# A nanobody at a strand, a helix and their loops

How does a binder grip a surface that offers mostly backbone and small side chains? That was the problem posed by this site on a GH32 C-terminal domain-containing protein from Streptomyces. A short, largely hydrophobic strand lay beside an alanine-rich helix, with loops carrying charged and aromatic residues nearby. A partner had to cover the greasy patches while satisfying the polar groups between them.

The target sequence: MGAQRRPADRAVPARGRGPRFRAGGRSRGPPRGAALVTIDSATSVSDANAALASVKGDLLHIKLTMEAGSAGTLGLDVLRSPGDEERTRLFYDTAAKELGVDRTRSGNVSSTVPDLGIRKGQLALVDGKLSLDVFVDRSIIEAYANTHRSITTRAYPSRTDSLGLQLFGEGSTVTSLSVWKMGGMAV

The starting nanobody: QVQLVESGGGSVQAGGSLRLSCAASGQTSLLKIMGWFRQAPGKEREGVAALKTGDGTTYYADSVKGRFTVSLDNAKNTVYLQMNSLKPEDTALYYCAATKISYAGGLLSGVYQYWGQGTQVTVSA

Predicted starting complex, target first:
Amino acid sequence: MGAQRRPADRAVPARGRGPRFRAGGRSRGPPRGAALVTIDSATSVSDANAALASVKGDLLHIKLTMEAGSAGTLGLDVLRSPGDEERTRLFYDTAAKELGVDRTRSGNVSSTVPDLGIRKGQLALVDGKLSLDVFVDRSIIEAYANTHRSITTRAYPSRTDSLGLQLFGEGSTVTSLSVWKMGGMAV
Amino acid sequence: QVQLVESGGGSVQAGGSLRLSCAASGQTSLLKIMGWFRQAPGKEREGVAALKTGDGTTYYADSVKGRFTVSLDNAKNTVYLQMNSLKPEDTALYYCAATKISYAGGLLSGVYQYWGQGTQVTVSA
């Protein structure tokens, strides 16, 4: 059994070019409008999820900071179906001090995603906080954690309603959240 | 952390006017949206009017547009609902609500974290 490889298991530097990283091959992303949802004070995961319940899409930019608190794991699901049949999970394991992506429920295999597994690597938190800067661009998910670690991965949901967001981490607190719809791309 | 207290409800004949008040206290500087909801007997609660505390942008349900006005007095941390040309269909328990979460749109369908006790408005034919 060979080790499975994801197309995006290499570290990728943060570039601050989410929708616009494709400027050379496609129309440039327009300026983002007002954030669909913004949280700028300490908020429970439950309240944040209630606010996120109406946010759907496969062209999203999410900035999130969470205090880990007493959570064993915490993070963000993207491309999530309403019944949780499908999701791509960006997680942090506090005991292992590991950042990862869990694609075990992300949808279909493809030539660029030949299997559905978990990839993870070491990350120490700063002041007990996890910061995620996440770009969802259809099948491409790019996440930057705590300014210097990144995940780039792909997911191919089988369901047309796998467009949701959900936070997780019992015992954690959301300290900030912003979500924008990325617009203007030829889709 | 935030308390909301409504006042100004009562009975009025159709065509009349009432002004509801909602005084906010506590950590009111965190509030991003304040608004009014109502619930008639046997019906689900519905949004009536809301405003963004930062820029004063307002939203109204179609059923009250042109008759109701929501406003904010920042110095008193008080939101008002001026209800003119009242109809029997406006009879309901009216709630003040507020949230520290900011939404780009859909303010009347957003999640509100803080709620008042409600004040009754009764409009007789």
């Amino acid at each position: 059994m060979g080790a499975q490889r994801r197309p995006a298991d290499r570290a990728v530097p943060a570039r601050g070019r989410g929708p616009r990283f494709r400027a050379g091959g496609r129309s440039r992303g327009p300026p983002r409008g007002a954030a669909l949802v913004t949280i700028d004070s300490a908020t429970s995961v439950s309240d944040a999820n209630a606010a996120l319940a109406s946010v759907k899409g496969d062209l999203l930019h999410i900035k999130l900071t969470m205090e880990a608190g007493s959570a064993g794991t915490l993070g963000l699901d993207v491309l999530r179906s309403p019944g949780d049949e499908e999701r791509t999970r960006l997680f942090y394991d506090t005991a292992a001090k590991e950042l990862g992506v869990d694609r075990t429920r992300s949808g279909n295999v493809s030539s660029t995603v030949p299997d559905l597994g978990i990839r993870k690597g070491q990350l120490a938190l700063v002041d007990g906080k996890l910061s995620l800067d996440v770009f969802v661009d259809r099948s491409i998910i790019e996440a930057y954690a705590n300014t210097h670690r990144s995940i780039t991965t792909r997911a191919y949901p089988s369901r047309t309603d796998s467009l949701g967001l959900q936070l997780f981490g019992e015992g954690s607190t959301v300290t900030s959240l912003s979500v924008w719809k990325m617009g203007g791309m030829a889709v | 952390q935030v308390q909301l207290v409504e006042s100004g409800g009562g009975s009025v004949q159709a065509g009349g006017s009432l002004r509801l008040s909602c005084a906010a206290s506590g950590q009111t500087s965190l509030l991003k949206i304040m608004g009014w909801f109502r619930q008639a007997p046997g019906k689900e609660r519905e949004g009536v009017a809301a405003l963004k505390t930062g820029d004063g942008t307002t939203y109204y349900a179609d059923s009250v547009k042109g008759r109701f006005t929501v406003s904010l007095d920042n110095a008193k941390n008080t939101v008002y609902l001026q209800m003119n040309s009242l109809k029997p269909e406006d009879t309901a328990l009216y709630y003040c609500a507020a949230t520290k979460i900011s939404y780009a749109g859909g303010l009347l369908s957003g999640v509100y974290q803080y709620w008042g006790q409600g004040t009754q408005v009764t409009v007789s034919a």

However plausible they may seem, the structures and binding effects here were all computed, and none was measured. Residues are numbered sequentially along each chain, without an antibody numbering scheme.

At the start, the binder's CDR3 did most of the work. Its Ser102 and Ala104 paired backbone to backbone with the target strand, Ile101 and Tyr103 bridged strand and helix, and Val111 and Gln113 met the helix. Its Lys100 hydrogen-bonded to the backbone of target Ala42, while Lys32 in CDR1 formed a salt bridge with target Asp40.

## CDR3 along the strand and helix

The first mutant combined A104V and L108R, and it was predicted to perform better against the target than the starting design. Val104 did what alanine had done, resting against target Leu36 and bonding to its backbone. Leu108 had made no lasting contact, whereas Arg108 hydrogen-bonded to the backbone of target Ala50 and Ala51. Binder Ile101 and Val111 also gained helix contacts, though Gln113 lost its bond to target Asp47. Both substitutions were carried forward.

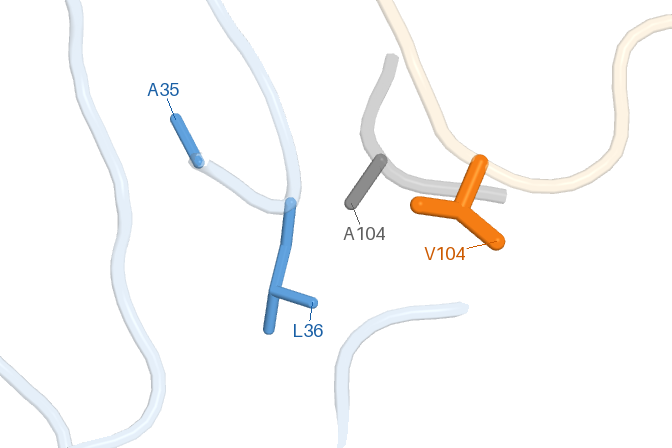
A104V beside target Ala35 and Leu36, with the old binder laid onto the new pose, the old side chain gray, the new one orange and target residues blue. The close-ups each come from a single predicted structure, whose polar contacts are dashed; the discussion ignores those that don't recur across predictions.

For R108A, the model indicated impaired binding. Alanine lost both backbone partners and made no steady contact in their place. We can infer that the arginine mattered: its long side chain can donate hydrogen bonds to carbonyls where a helix offers few polar side chains.

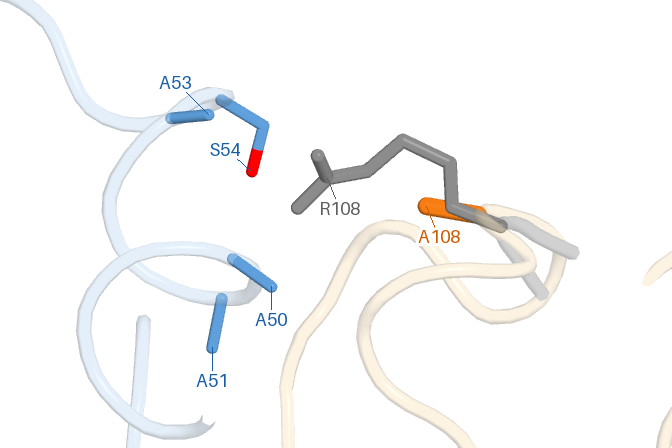
R108A with target Ala50, Ala51, Ala53 and Ser54.

In the presence of Y103G, predicted binding appeared greatly diminished. Tyrosine had leaned on target Val37, while glycine only grazed Ala35, Leu36 and Val37. Removing the ring probably cost hydrophobic cover and loosened the loop. Binder Gln113 regained its bond to target Asp47, but that did not compensate.

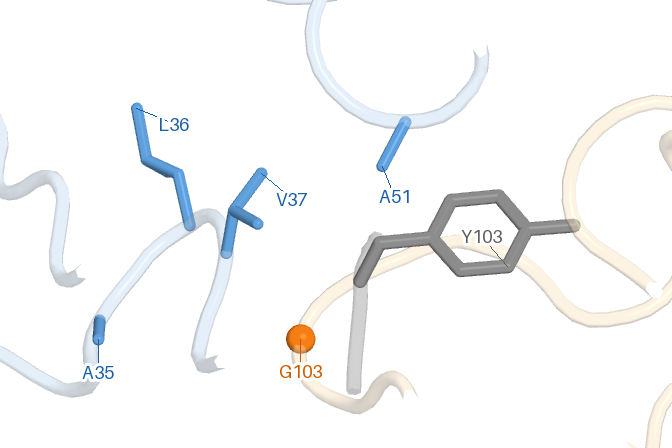
Y103G with target Ala35, Leu36, Val37 and Ala51.

## Between the strand and the helix

The I101Y form was predicted to perform far worse than the best design so far. Isoleucine had nestled among target Ile39, Asp47 and Ala51, and with tyrosine the binder could not be placed reliably. The ring may have been too large for that space, although there were no dependable contacts to check.

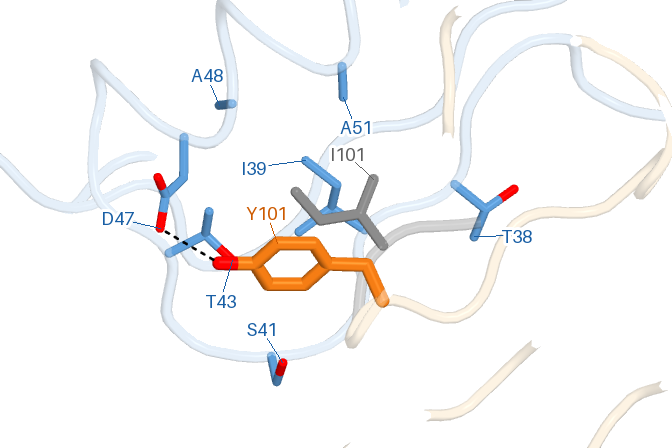
I101Y with nearby target residues, including Ile39, Thr43, Asp47 and Ala51.

For I101T together with R108K, the model reported severely impaired binding. No trustworthy arrangement replaced the packing of Ile101 and the hydrogen bonds of Arg108. Threonine is smaller and more polar than isoleucine, and lysine keeps arginine's charge with fewer donor groups, so either could have been responsible.

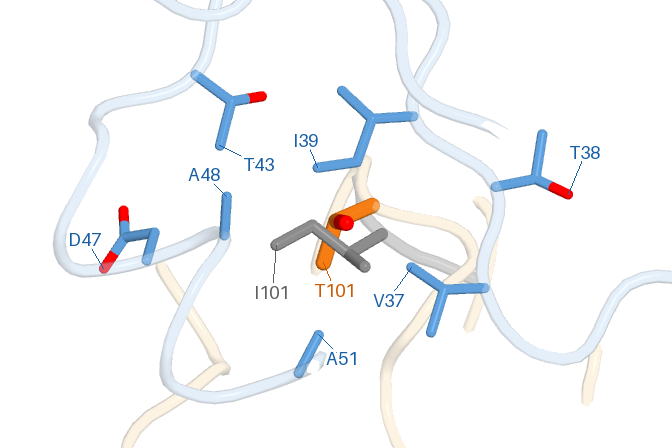
I101T laid onto the earlier design's pose, with target residues including Ile39, Thr43, Asp47 and Ala51.

## The helix face and the neighbouring strand

With V111T present, computed binding appeared diminished. Threonine sat against target Ala50 and Ala51 just as valine had, so the contacts alone did not explain the loss. The two side chains are nearly the same shape, which suggests that a hydroxyl was a poorer neighbour for the alanine methyl groups.

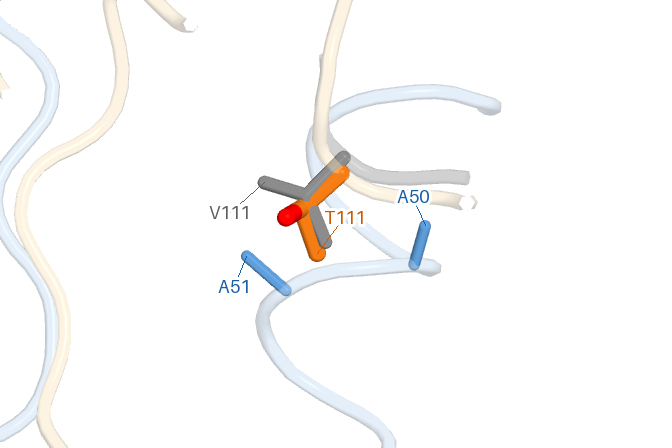
V111T beside target Ala50 and Ala51.

The mutant carrying Y103F and R108L was predicted to fare much worse than the best design so far. Phe103 gave up tyrosine's packing against target Val37 and merely brushed Leu36. Leu108 could not replace arginine's hydrogen bonds. Binder Ile101 also lost contact with target Asp47, and binder Val111 with target Ala51, although the Gln113 bond returned. The result agreed with R108A, but did not separate the two substitutions.

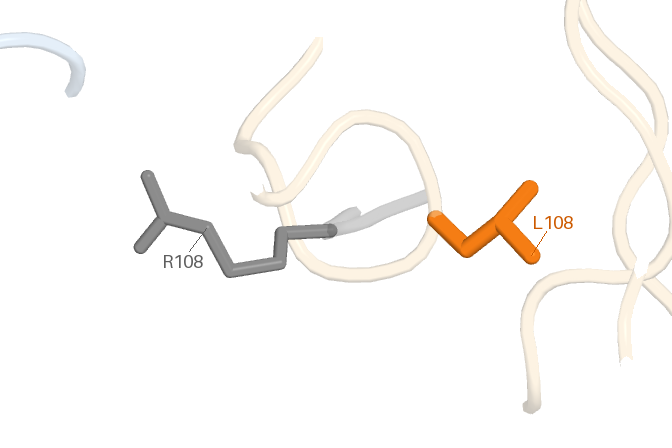
R108L with the old binder laid onto the new pose and no target residue near enough to draw.

For R108L paired with V111P, the model gave sharply impaired binding. Pro111 kept valine's contacts with target Ala50 and Ala51, but Leu108 again found no stable partner. Binder Ile101 lost its packing against target Asp47, as did binder Val104 against target Leu36, while Gln113 recovered its bond. Losing arginine probably hurt, and proline may also have strained the loop.

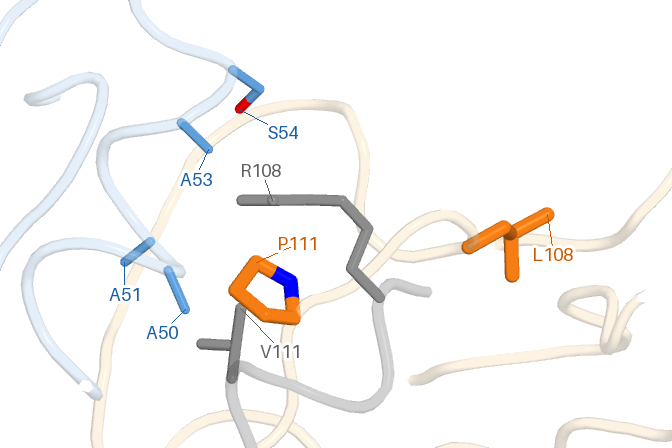
V111P and R108L with target Ala50, Ala51, Ala53 and Ser54.

In the presence of Y103F and G110A, predicted binding appeared enhanced. The contacts offered little explanation: Phe103 only skimmed target Leu36 and Val37, and Ala110 touched target Ala50 as lightly as glycine had. Alanine might have steadied the loop, but neither substitution was tested alone. Phenylalanine was evidently acceptable in this setting, which cast more suspicion on R108L in the earlier pairing. Both substitutions were kept.

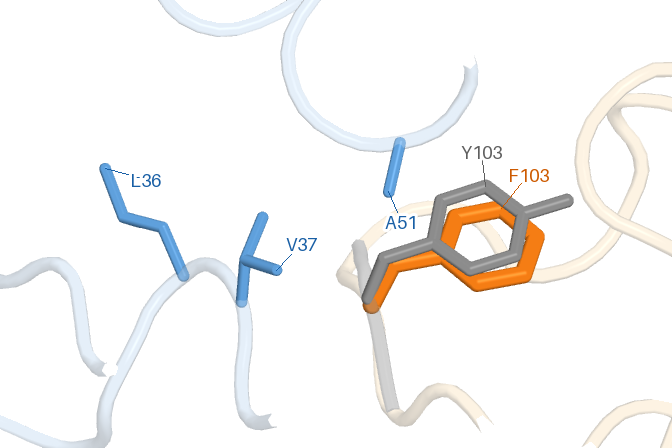
Y103F with target Leu36, Val37 and Ala51.

The F103I form was predicted to perform far worse than this new best design. Yet isoleucine packed against target Val37, which phenylalanine had hardly reached, so closer contact was no guide here. Taken with the glycine result, this suggested a need for an aromatic ring, perhaps to support the shape of CDR3.

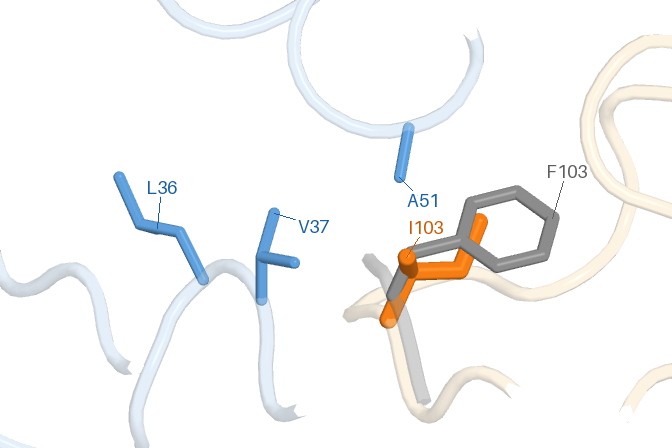
F103I with target Leu36, Val37 and Ala51.

For I101K with A110L, the model returned heavily impaired binding. Ile101 had been lodged among target Ile39, Thr43, Asp47 and Ala51, with binder Ala110 at the edge of the helix, but the mutant had no reliable pose. Burying a charge at 101 or crowding the loop at 110 could each account for that.

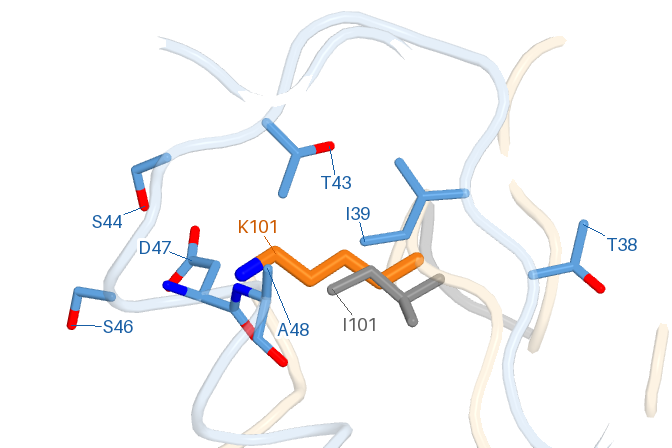
I101K laid onto the earlier design's pose, with target residues including Ile39, Thr43 and Asp47.

## CDR1, CDR2 and the central contacts

With K32W in CDR1, predicted binding appeared stronger. Lysine's salt bridge to target Asp40 gave way to a tryptophan that hydrogen-bonded to the same aspartate and lay against target Arg22, Thr38 and Asp40. An indole offers both a broad face and a donor, plausibly worth more here than an ion pair. The pose shifted, with binder Ser102 gaining packing against target Thr38 and binder Arg108 losing it against target Ser54. Trp32 was carried forward.

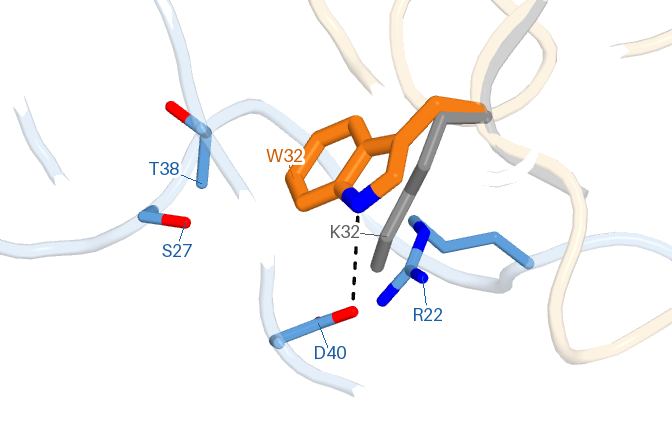
K32W with target Arg22, Ser27, Thr38 and Asp40, the old binder laid onto the new pose.

The form combining I101N and R108H was predicted to do far worse than the best design so far. Ile101 had filled its usual niche, and Arg108 had bonded to target Ser54 as well as the helix backbone. The mutant could not be positioned with confidence. Asparagine's polarity and histidine's shorter reach were both reasonable suspects.

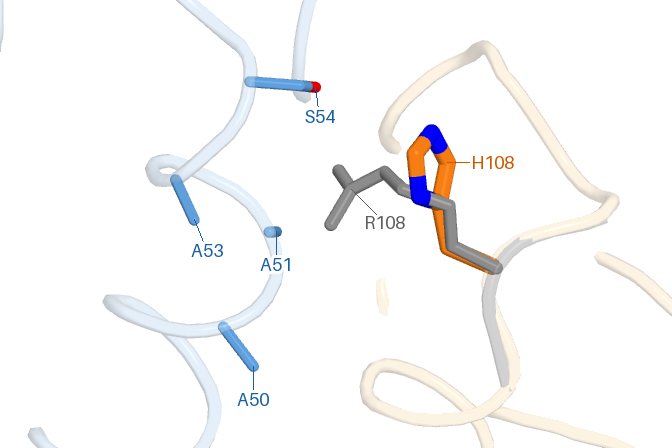
R108H laid onto the earlier design's pose, with target Ala50, Ala51, Ala53 and Ser54.

For I101V, the model showed greatly impaired binding. Valine retained contact with target Ile39 but lost Thr43, Asp47 and Ala51. Notice how little was removed: a single methylene group apparently decided whether this side chain could span from strand to helix.

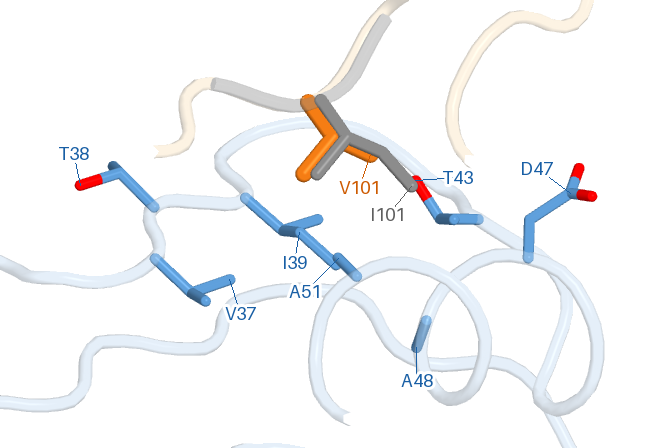
I101V with nearby target residues, including Ile39, Thr43, Asp47 and Ala51.

In the presence of T28S in CDR1 and G54N in CDR2, computed binding appeared much weaker. Thr28 had bonded to the backbone of target Arg20 and rested against target Phe21, while binder Gly54 had grazed target Arg22 and Gly24. Neither replacement held a contact, and the pose shifted, restoring the Gln113 bond. The missing methyl at 28 or the added bulk at 54 may have disturbed the fit to this target loop.

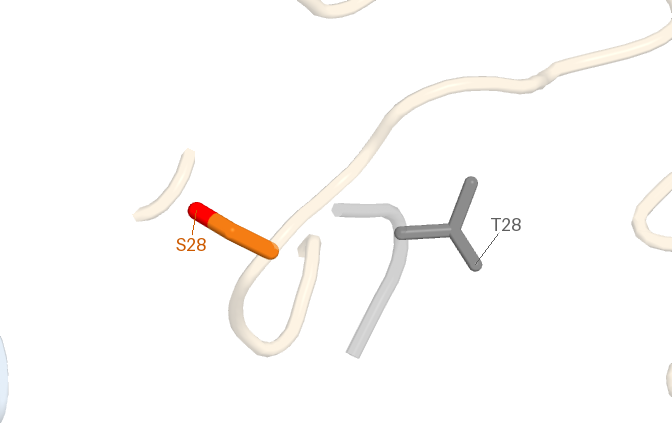
T28S with the old binder laid onto the new pose and no target residue close enough to show.

## The whole interface

The best design overall was the one reached with K32W, which also carried Y103F, A104V, L108R and G110A. Its predicted binding was far better than that of the starting nanobody, and its interface was modelled with confidence.

Its sequence: QVQLVESGGGSVQAGGSLRLSCAASGQTSLLWIMGWFRQAPGKEREGVAALKTGDGTTYYADSVKGRFTVSLDNAKNTVYLQMNSLKPEDTALYYCAATKISFVGGLRSAVYQYWGQGTQVTVSA

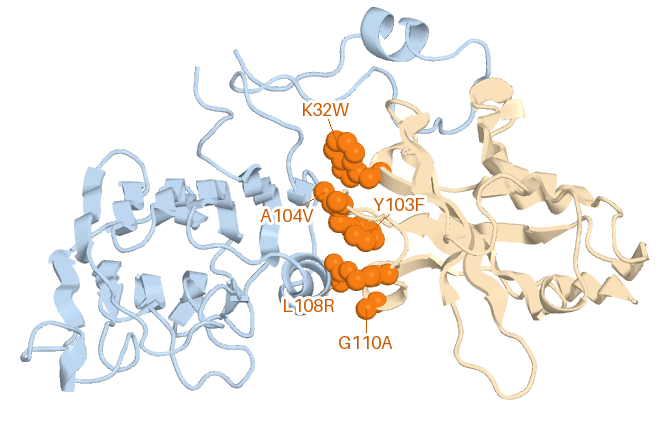
The final complex, with the target pale blue, the binder pale orange and side chains that differ from the start as orange spheres.

So what did this target want? The predictions favored isoleucine at binder position 101 to span strand and helix, arginine at 108 to bond to the helix backbone, and nonpolar valine at 111 against the helix alanines. They also favored an aromatic ring at 103 and tryptophan at 32, with the backbone of 102 and 104 paired to the target strand. Target Phe21 was surrounded by binder Ala24, Thr28, Leu31, Met34, Thr53, Leu72 and Asn77, although most of those positions went untested.

The predictions argued against changing the size or polarity of Ile101, removing the ring at 103, giving up Arg108, placing a hydroxyl at 111, or altering Thr28 and Gly54 together. Even conservative substitutions could be costly in these models, which favored closely fitted hydrophobic side chains backed by hydrogen bonds to the target's backbone.